# Mutating a nanobody against a bacterial zinc-finger protein

The starting design was a nanobody modelled against a transcription factor zinc-finger domain-containing protein from a Deltaproteobacteria bacterium.

Target: MTNRETLEVLRKLGPEKVLDGMELCPSCDSLSPCIAMDGETVMHCPVCHDQGMVTVEAADRWRQAMRKLYGMREWPPYPADSR

Starting nanobody: QVQLVESGGGLVQAGGSLRLSCAVSGRTSSIYMDGWFRQAPGKEREFVAGIKSIRSRTYVADSAKGRFTISRDNAKNSVYLQMDSLKPEDTALYYCAALTRLIGGLRDYPKVYDYWGQGTQVTVSS

The predicted pose of the binder on its target:
Amino acid sequence: MTNRETLEVLRKLGPEKVLDGMELCPSCDSLSPCIAMDGETVMHCPVCHDQGMVTVEAADRWRQAMRKLYGMREWPPYPADSR
Amino acid sequence: QVQLVESGGGLVQAGGSLRLSCAVSGRTSSIYMDGWFRQAPGKEREFVAGIKSIRSRTYVADSAKGRFTISRDNAKNSVYLQMDSLKPEDTALYYCAALTRLIGGLRDYPKVYDYWGQGTQVTVSS
């Protein structure tokens, strides 16, 4: 399966679902780049570099870093409306 | 660096509608997402709805899905929460908040939001 095909399936499966060792980028949900609220500044995802997905290992490292940053004991459940 | 001012709260009968506004000023170039949270007495602050910038996805909590719509006016630097079919359980202090990190998976978690408004009260009577 190509990277593009994998990403398309992961977008349908939703966050935290795994296909071929990959998951949707937990930082941007494959929705980068995007425009900031000023309507003109382009924001790039520093985690997936706008690729939309990362390896499970990279996603786990990122979630662990965010847990430490915000003092969480565990990663909170992904919001239900994110698919 | 970012200021948020909510308005539009008030008293309304069950089944009625309200539109909340959030005027955003300051360093809007740093804002990834705006969210609405609410807090009823004796309860924790909970996510209601969120919106990213232009052509961005909207998110609505299950308790509000089909009833609330979040929208944005870039020209006015404002975010709106249209609340229809209001119920007494929607009674709460409603807050606008701004998220400056690309952390879409934590959008329900108040701690990740960097800037908050003072809140606007919504009271829904039977």
């Amino acid at each position: 399966m190509t990277n593009r095909e994998t990403l398309e399936v992961l977008r349908k499966l939703g966050p935290e679902k795994v296909l071929d060792g990959m998951e949707l980028c937990p930082s941007c949900d494959s929705l980068s780049p995007c425009i900031a609220m000023d309507g003109e500044t382009v924001m790039h995802c520093p985690v997936c570099h706008d690729q939309g997905m990362v390896t499970v290992e990279a996603a786990d490292r990122w979630r662990q870093a965010m847990r430490k940053l915000y003092g969480m004991r565990e990663w909170p459940p992904y919001p239900a409306d994110s698919r | 660096q970012v200021q948020l001012v909510e308005s539009g709260g008030g008293l309304v009968q069950a089944g009625g509608s309200l539109r909340l506004s959030c005027a955003v000023s300051g360093r809007t170039s740093s804002i990834y997402m705006d969210g609405w949270f609410r807090q009823a007495p004796g309860k924790e602050r909970e996510f209601v709805a969120g919106i990213k910038s232009i052509r961005s996805r909207t998110y609505v909590a299950d308790s509000a899905k089909g009833r609330f719509t979040i929208s944005r006016d870039n020209a006015k630097n404002s975010v709106y929460l249209q609340m229809d079919s209001l119920k007494p359980e929607d009674t709460a202090l409603y807050y606008c908040a701004a998220l400056t990190r690309l952390i879409g998976g934590l959008r329900d978690y108040p701690k990740v939001y960097d800037y908050w408004g003072q809140g606007t009260q919504v009271t829904v009577s039977s």

CDR1 and CDR2 lay along the target's C34–M43 stretch, with CDR1 forming backbone hydrogen bonds to M37 and D38. CDR3 bonded to target S27 and reached W62, Y70 and the tail beyond. Numbering is sequential along each chain, not an antibody scheme.

All structures and effects described here were computed, not measured. Each step was compared with the parent sequence, meaning the best design up to then. Mutations always refer to the nanobody.

## 1. R55Y/G105L

R55 in CDR2 had no consistent contact, while G105 in CDR3 grazed target P26, D29, Y78 and P79. The modelled interaction got much stronger, and this became the parent sequence. L105 rested against target P15, D29, Y78 and S82, plausibly filling space that glycine left empty. Y55 found no stable partner, though neither mutation was tested alone.

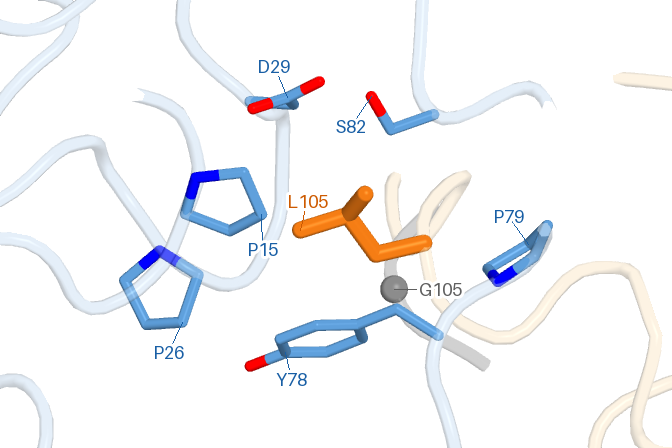
G105L near target P15, P26, D29 and Y78, with the old side chain gray, the new one orange and the target blue. In every panel, a dashed line is a polar contact in that particular model; only those that persist from model to model count as bonds in the text.

## 2. Y32N/L106F

Y32 in CDR1 lay against target C34 and M43, and L106 in CDR3 against W75 and P76. The variant came out far behind in the prediction. It had no reliable placement, so explanations are guesses: asparagine offers less nonpolar surface, and phenylalanine may have been too bulky.

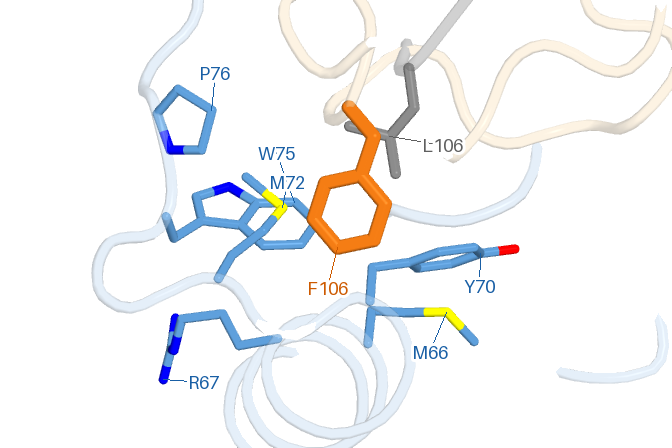
L106F beside target M66, Y70, M72 and W75.

## 3. I31L/R107Y

I31 in CDR1 held target M37 through both backbone and side chain. R107 in CDR3 touched target P79 and bonded to the D81 backbone. The calculation strongly disfavored the pair. The complex could not be modelled with confidence, leaving the cause open.

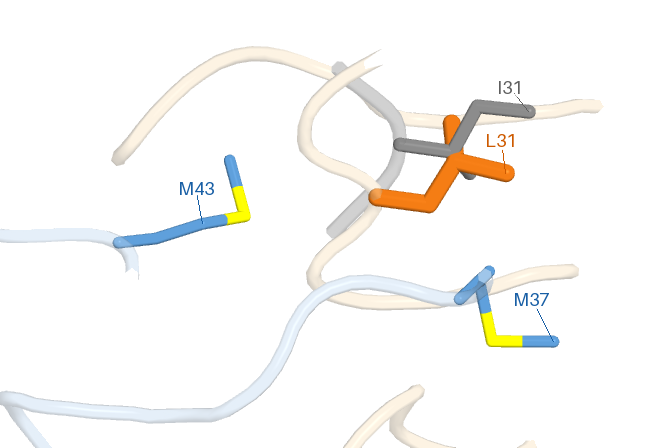
I31L near target M37 and M43, with the variant overlaid on the earlier pose.

## 4. I54S/D108Y

I54 in CDR2 only brushed target I35, and D108 in CDR3 leaned on P79. This was a better predicted binder and was carried forward. The pose shifted: S54 hydrogen-bonded to the target's I35 backbone, while Y108 contacted S82 and R83 and bonded to the latter's backbone. A small polar residue may suit the exposed backbone at I35, but either mutation could have been responsible.

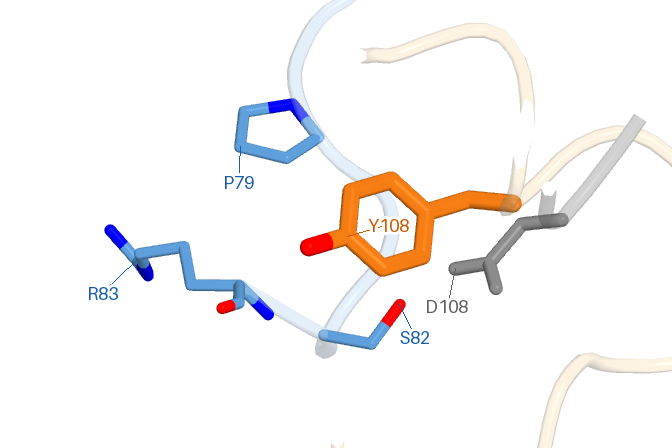
D108Y with target P79, S82 and R83.

## 5. K52I/G104N

K52 in CDR2 touched target L31, and G104 in CDR3 shared a backbone hydrogen bond with S27. The variant came out ahead in the prediction and became the parent sequence. I52 kept the L31 contact, probably a better match without the charge. N104 retained its bond and added contacts with target C28 and D29. Elsewhere, nanobody R57 formed a salt bridge with D29, and Y55 reached target C34.

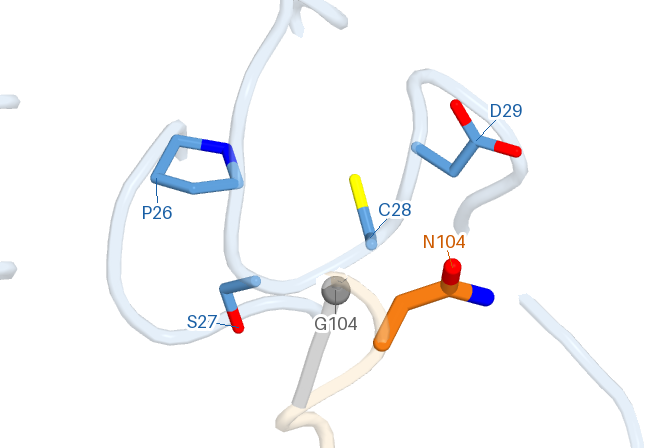
G104N alongside target S27, C28 and D29.

## 6. S54T/Y59N

In CDR2, S54 contacted target C34 and the I35 backbone, while Y59 hydrogen-bonded to D29. By the model, this variant was much less likely to bind. T54 preserved serine's contacts, but N59 had no lasting partner, suggesting it was too short to reach D29. CDR1 also lost its backbone bond to target D38.

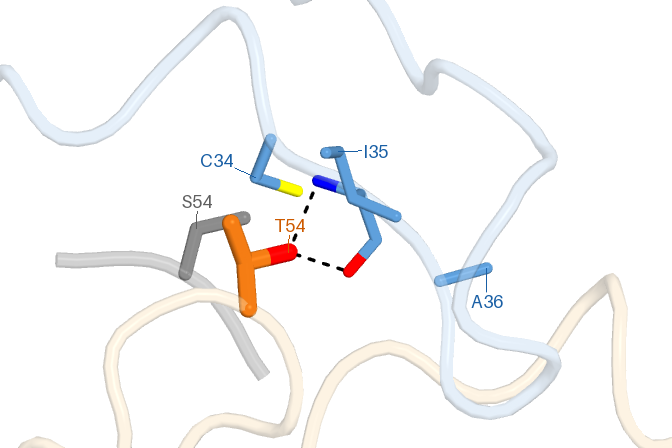
S54T next to target C34, I35 and A36.

## 7. R57K/Y108L

R57 in CDR2 paired with target D29 and touched L31, while Y108 lay against Y78. The modelled interaction got much weaker. K57 kept L31 but lost the salt bridge, and L108 moved to target P79. Lysine's single amine may not replace arginine's broader hydrogen-bonding group.

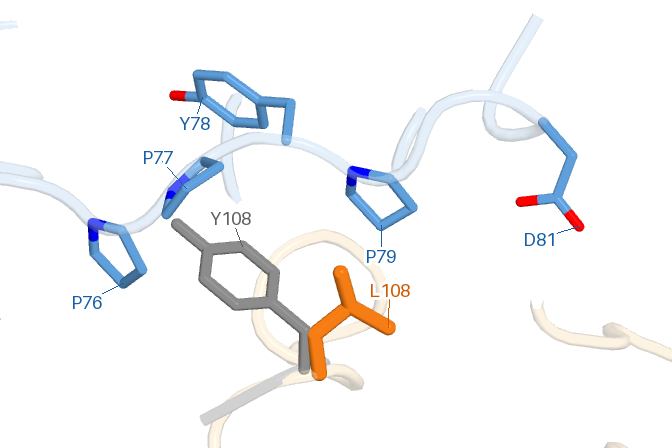
Y108L near target P77, Y78 and P79.

## 8. Y59F/L102I

Y59 bonded to target D29. L102 in CDR3 sat against target M43 and C45, with its backbone bonded to S27. The result was a poorer predicted binder. I102 kept the S27 bond and touched target C28, M43 and H44. F59 lacked the hydroxyl needed for D29, and the R57 salt bridge also disappeared, which may explain the setback.

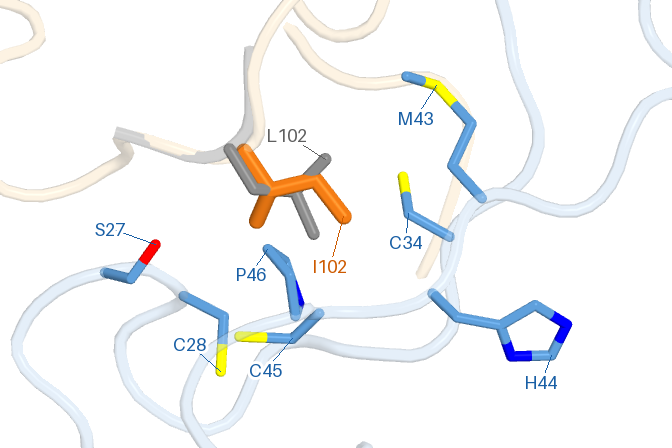
L102I among target S27, C28, M43 and H44.

## 9. Y55K/Y109R

Y55 covered target L31, P33 and C34 and bonded to the P33 backbone. Y109 in CDR3 contacted target M72 and P77. The pair fell far behind in the prediction. K55 made no consistent contact and R109 kept only M72. Flexible, charged side chains probably suited these nonpolar patches less well than rings.

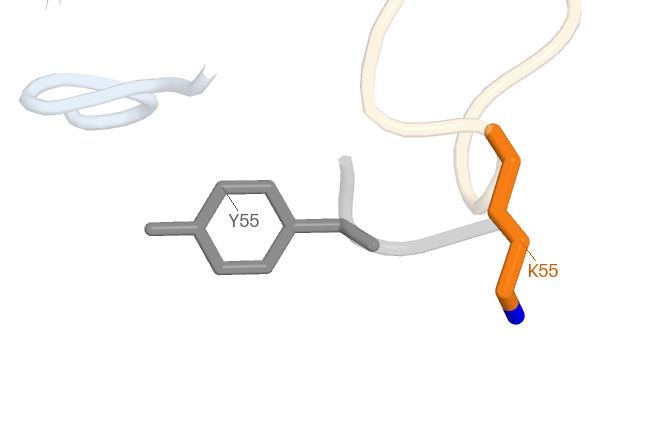
Y55K with the old binder overlaid on the new pose and no target residue close enough to draw.

## 10. L105G/Y108G

L105 had come to nestle among target P15, E16, P26, W62 and W75, and Y108 touched Y78. The calculation disfavored the change. G105 kept only a backbone bond to target P26, and G108 had no regular partner. Lost side-chain burial was the likely cost, although the penalty was smaller than for many less drastic swaps.

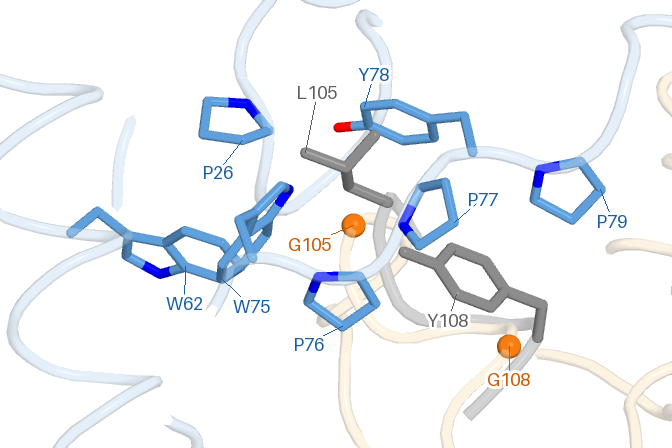
L105G/Y108G with target P26, W62, W75 and Y78.

## 11. L102G/V112L

L102 contacted target S27, M43 and C45, while V112 in CDR3 rested on Y70. The model made binding far less likely. No trustworthy arrangement emerged. Glycine may have left a gap and loosened the loop, but the larger L112 could also have interfered.

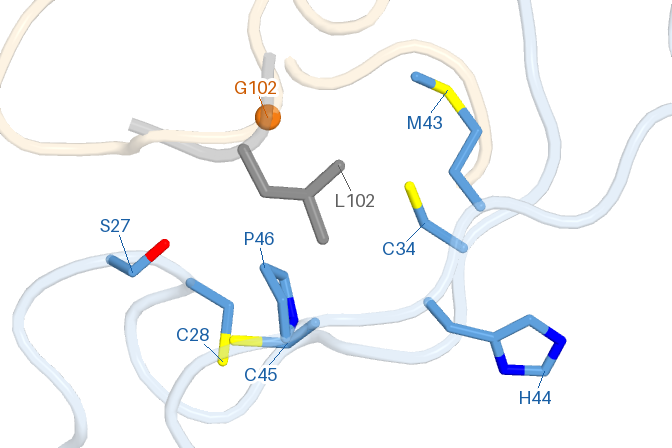
L102G near target S27, M43 and C45.

## 12. R57F/Y109K

R57 engaged target D29 and L31, and Y109 lay on M72 and P77. This was a much poorer predicted binder. The pose moved, neither new residue held a contact, and CDR1 lost hold of target D38. Losing both a charge pair and a ring contact plausibly unsettled the fit.

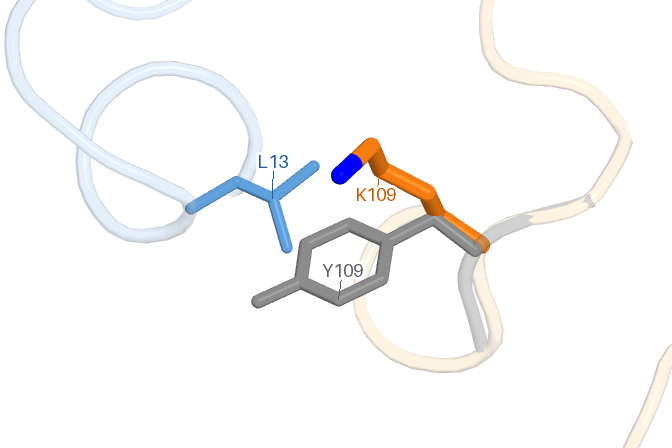
Y109K and target L13, with the old binder overlaid on the new pose.

## 13. Y55G/Y109L

The two tyrosines touched the target's L31/P33/C34 and M72/P77 patches, respectively. The modelled interaction weakened sharply. G55 lost its contacts, and L109 reached only M72. Nonpolar character alone may be insufficient at 109, though the loss at 55 confounded that reading.

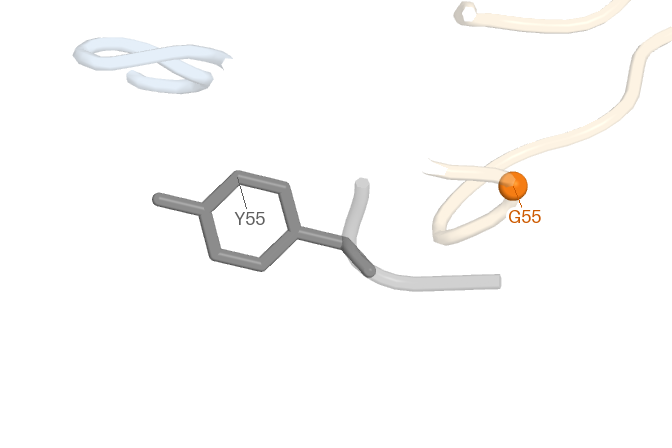
Y55G with the old binder overlaid on the new pose and no target residue within drawing range.

## 14. S53G/R101Y

S53 in CDR2 hydrogen-bonded to the target's A36 backbone, and R101 in CDR3 to Y70. The calculation heavily disfavored this combination. Its position on the target was uncertain, so the loss of those bonds was only a possible explanation.

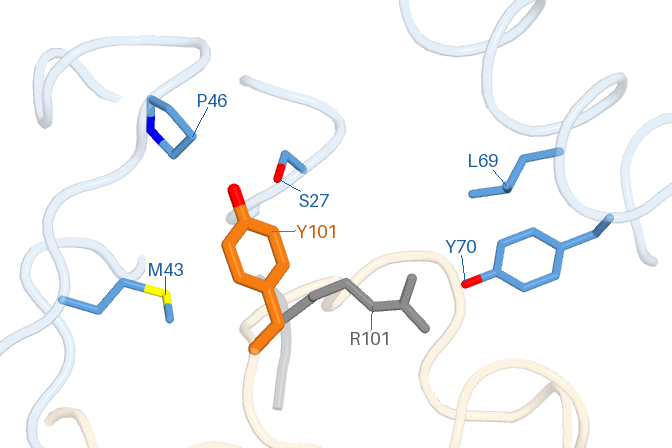
R101Y near target P46, L69 and Y70.

## 15. L102T/L105D

L102 sat by target M43 and C45, and L105 in the pocket around P26, W62 and W75. The variant came out behind in the prediction. T102 kept S27 and M43 and added a bond to the target's H44 backbone. D105 left the tryptophans and lay near target D29, where like charges probably repelled. The R57 salt bridge was also lost.

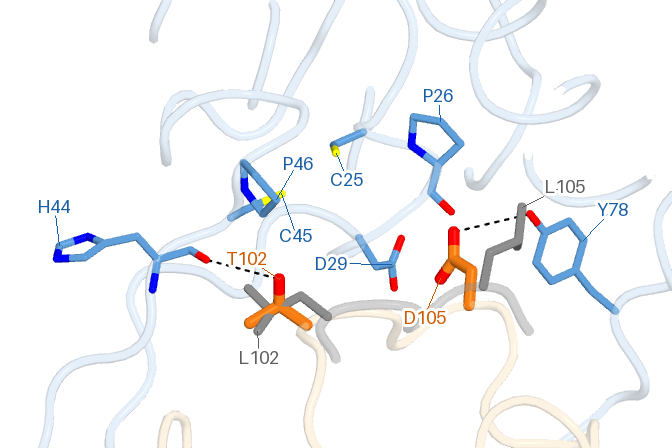
L105D/L102T with target P26, D29, H44 and Y78.

## 16. L102W/K111W

L102 touched target S27, M43 and C45, while K111 in CDR3 skimmed Y70. The modelled interaction got far weaker. Yet W102 spread across target C28, S32, C34 and M43–P46, and W111 contacted Y70 and M72. The added bulk may have displaced CDR2, since I52 lost target L31 and R57 lost D29.

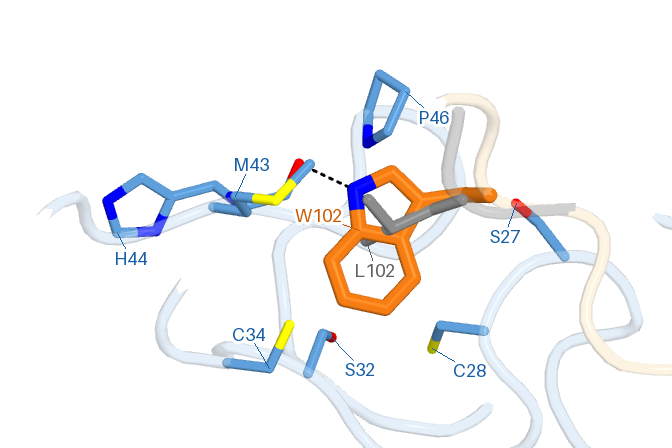
L102W among target C28, C34, M43 and P46.

## 17. S54E/Y109F

S54 lay by target C34 and bonded to the I35 backbone, while Y109 touched M72 and P77. By the model, binding became much less likely. There was no dependable pose to inspect. Glutamate cannot donate serine's hydrogen bond, but a role for the missing tyrosine hydroxyl could not be excluded.

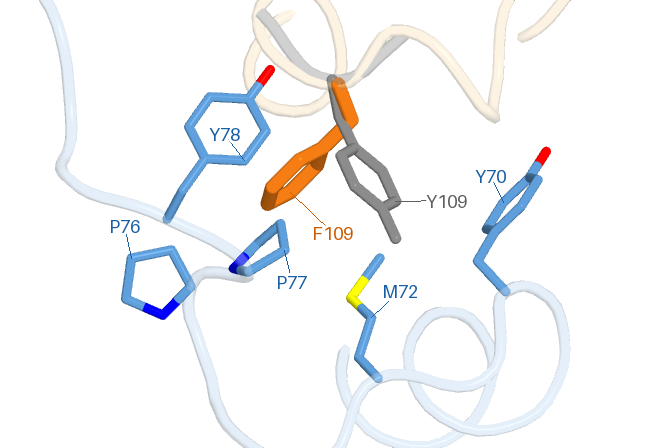
Y109F near target M72 and P77, with the variant overlaid on the earlier pose.

## 18. R57K/R107S

R57 contacted target D29 and L31, whereas R107 no longer had a stable partner. The pair finished far behind in the prediction. S107 made no consistent contact either. K57 again missed D29, this time sitting near the like-charged target R83. Together with step 7, this pointed toward a need for arginine at 57.

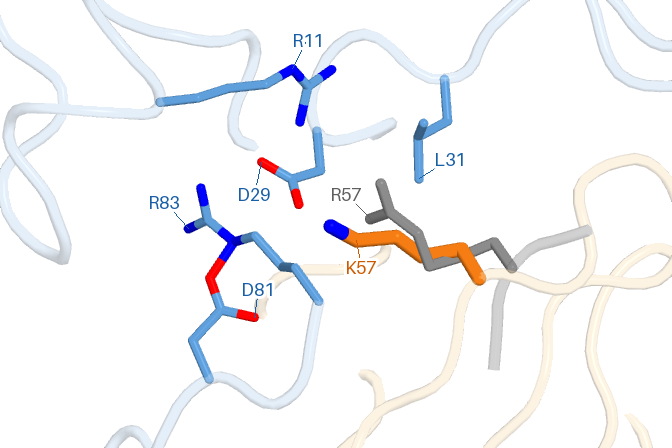
R57K with target D29, L31 and R83.

## The best design and what the target wants

The best design came from step 5. It carried K52I/I54S/R55Y/G104N/G105L/D108Y and was a far better predicted binder than the start, with a confidently modelled interface.

Final nanobody: QVQLVESGGGLVQAGGSLRLSCAVSGRTSSIYMDGWFRQAPGKEREFVAGIISSYSRTYVADSAKGRFTISRDNAKNSVYLQMDSLKPEDTALYYCAALTRLINLLRYYPKVYDYWGQGTQVTVSS

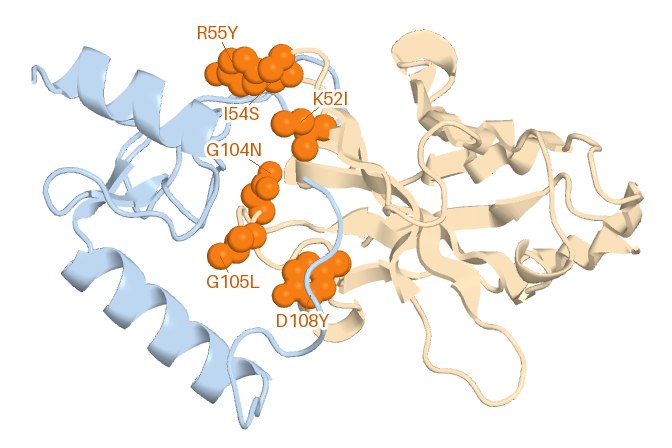
The whole final complex, target pale blue and nanobody pale orange, with mutated side chains as orange spheres.

Because mutations came in pairs, individual preferences are inferences. The predictions favor CDR3 backbone bonds from positions 102–105 to target S27 and P26, with medium-sized nonpolar side chains at 102, 103, 105 and 106 against M43, C45, W62, M66 and W75. They also favor N104 beside target D29, R101 and V112 at Y70, and tyrosines at 108 and 109 against Y78 and M72/P77.

In CDR2, they favor isoleucine at 52 on target L31, serines at 53 and 54 along the I35–A36 backbone, tyrosine at 55 over P33, and R57 and Y59 both engaging D29. In CDR1, T28, I31 and Y32 held the target's C34–M43 stretch throughout the retained designs.

The calculations argue against negative charge beside target D29, charged replacements for Y55 or Y109, and either glycine or tryptophan at 102. Even conservative swaps appeared costly when they broke the bonds to D29, and extra contacts alone did not ensure stronger predicted binding.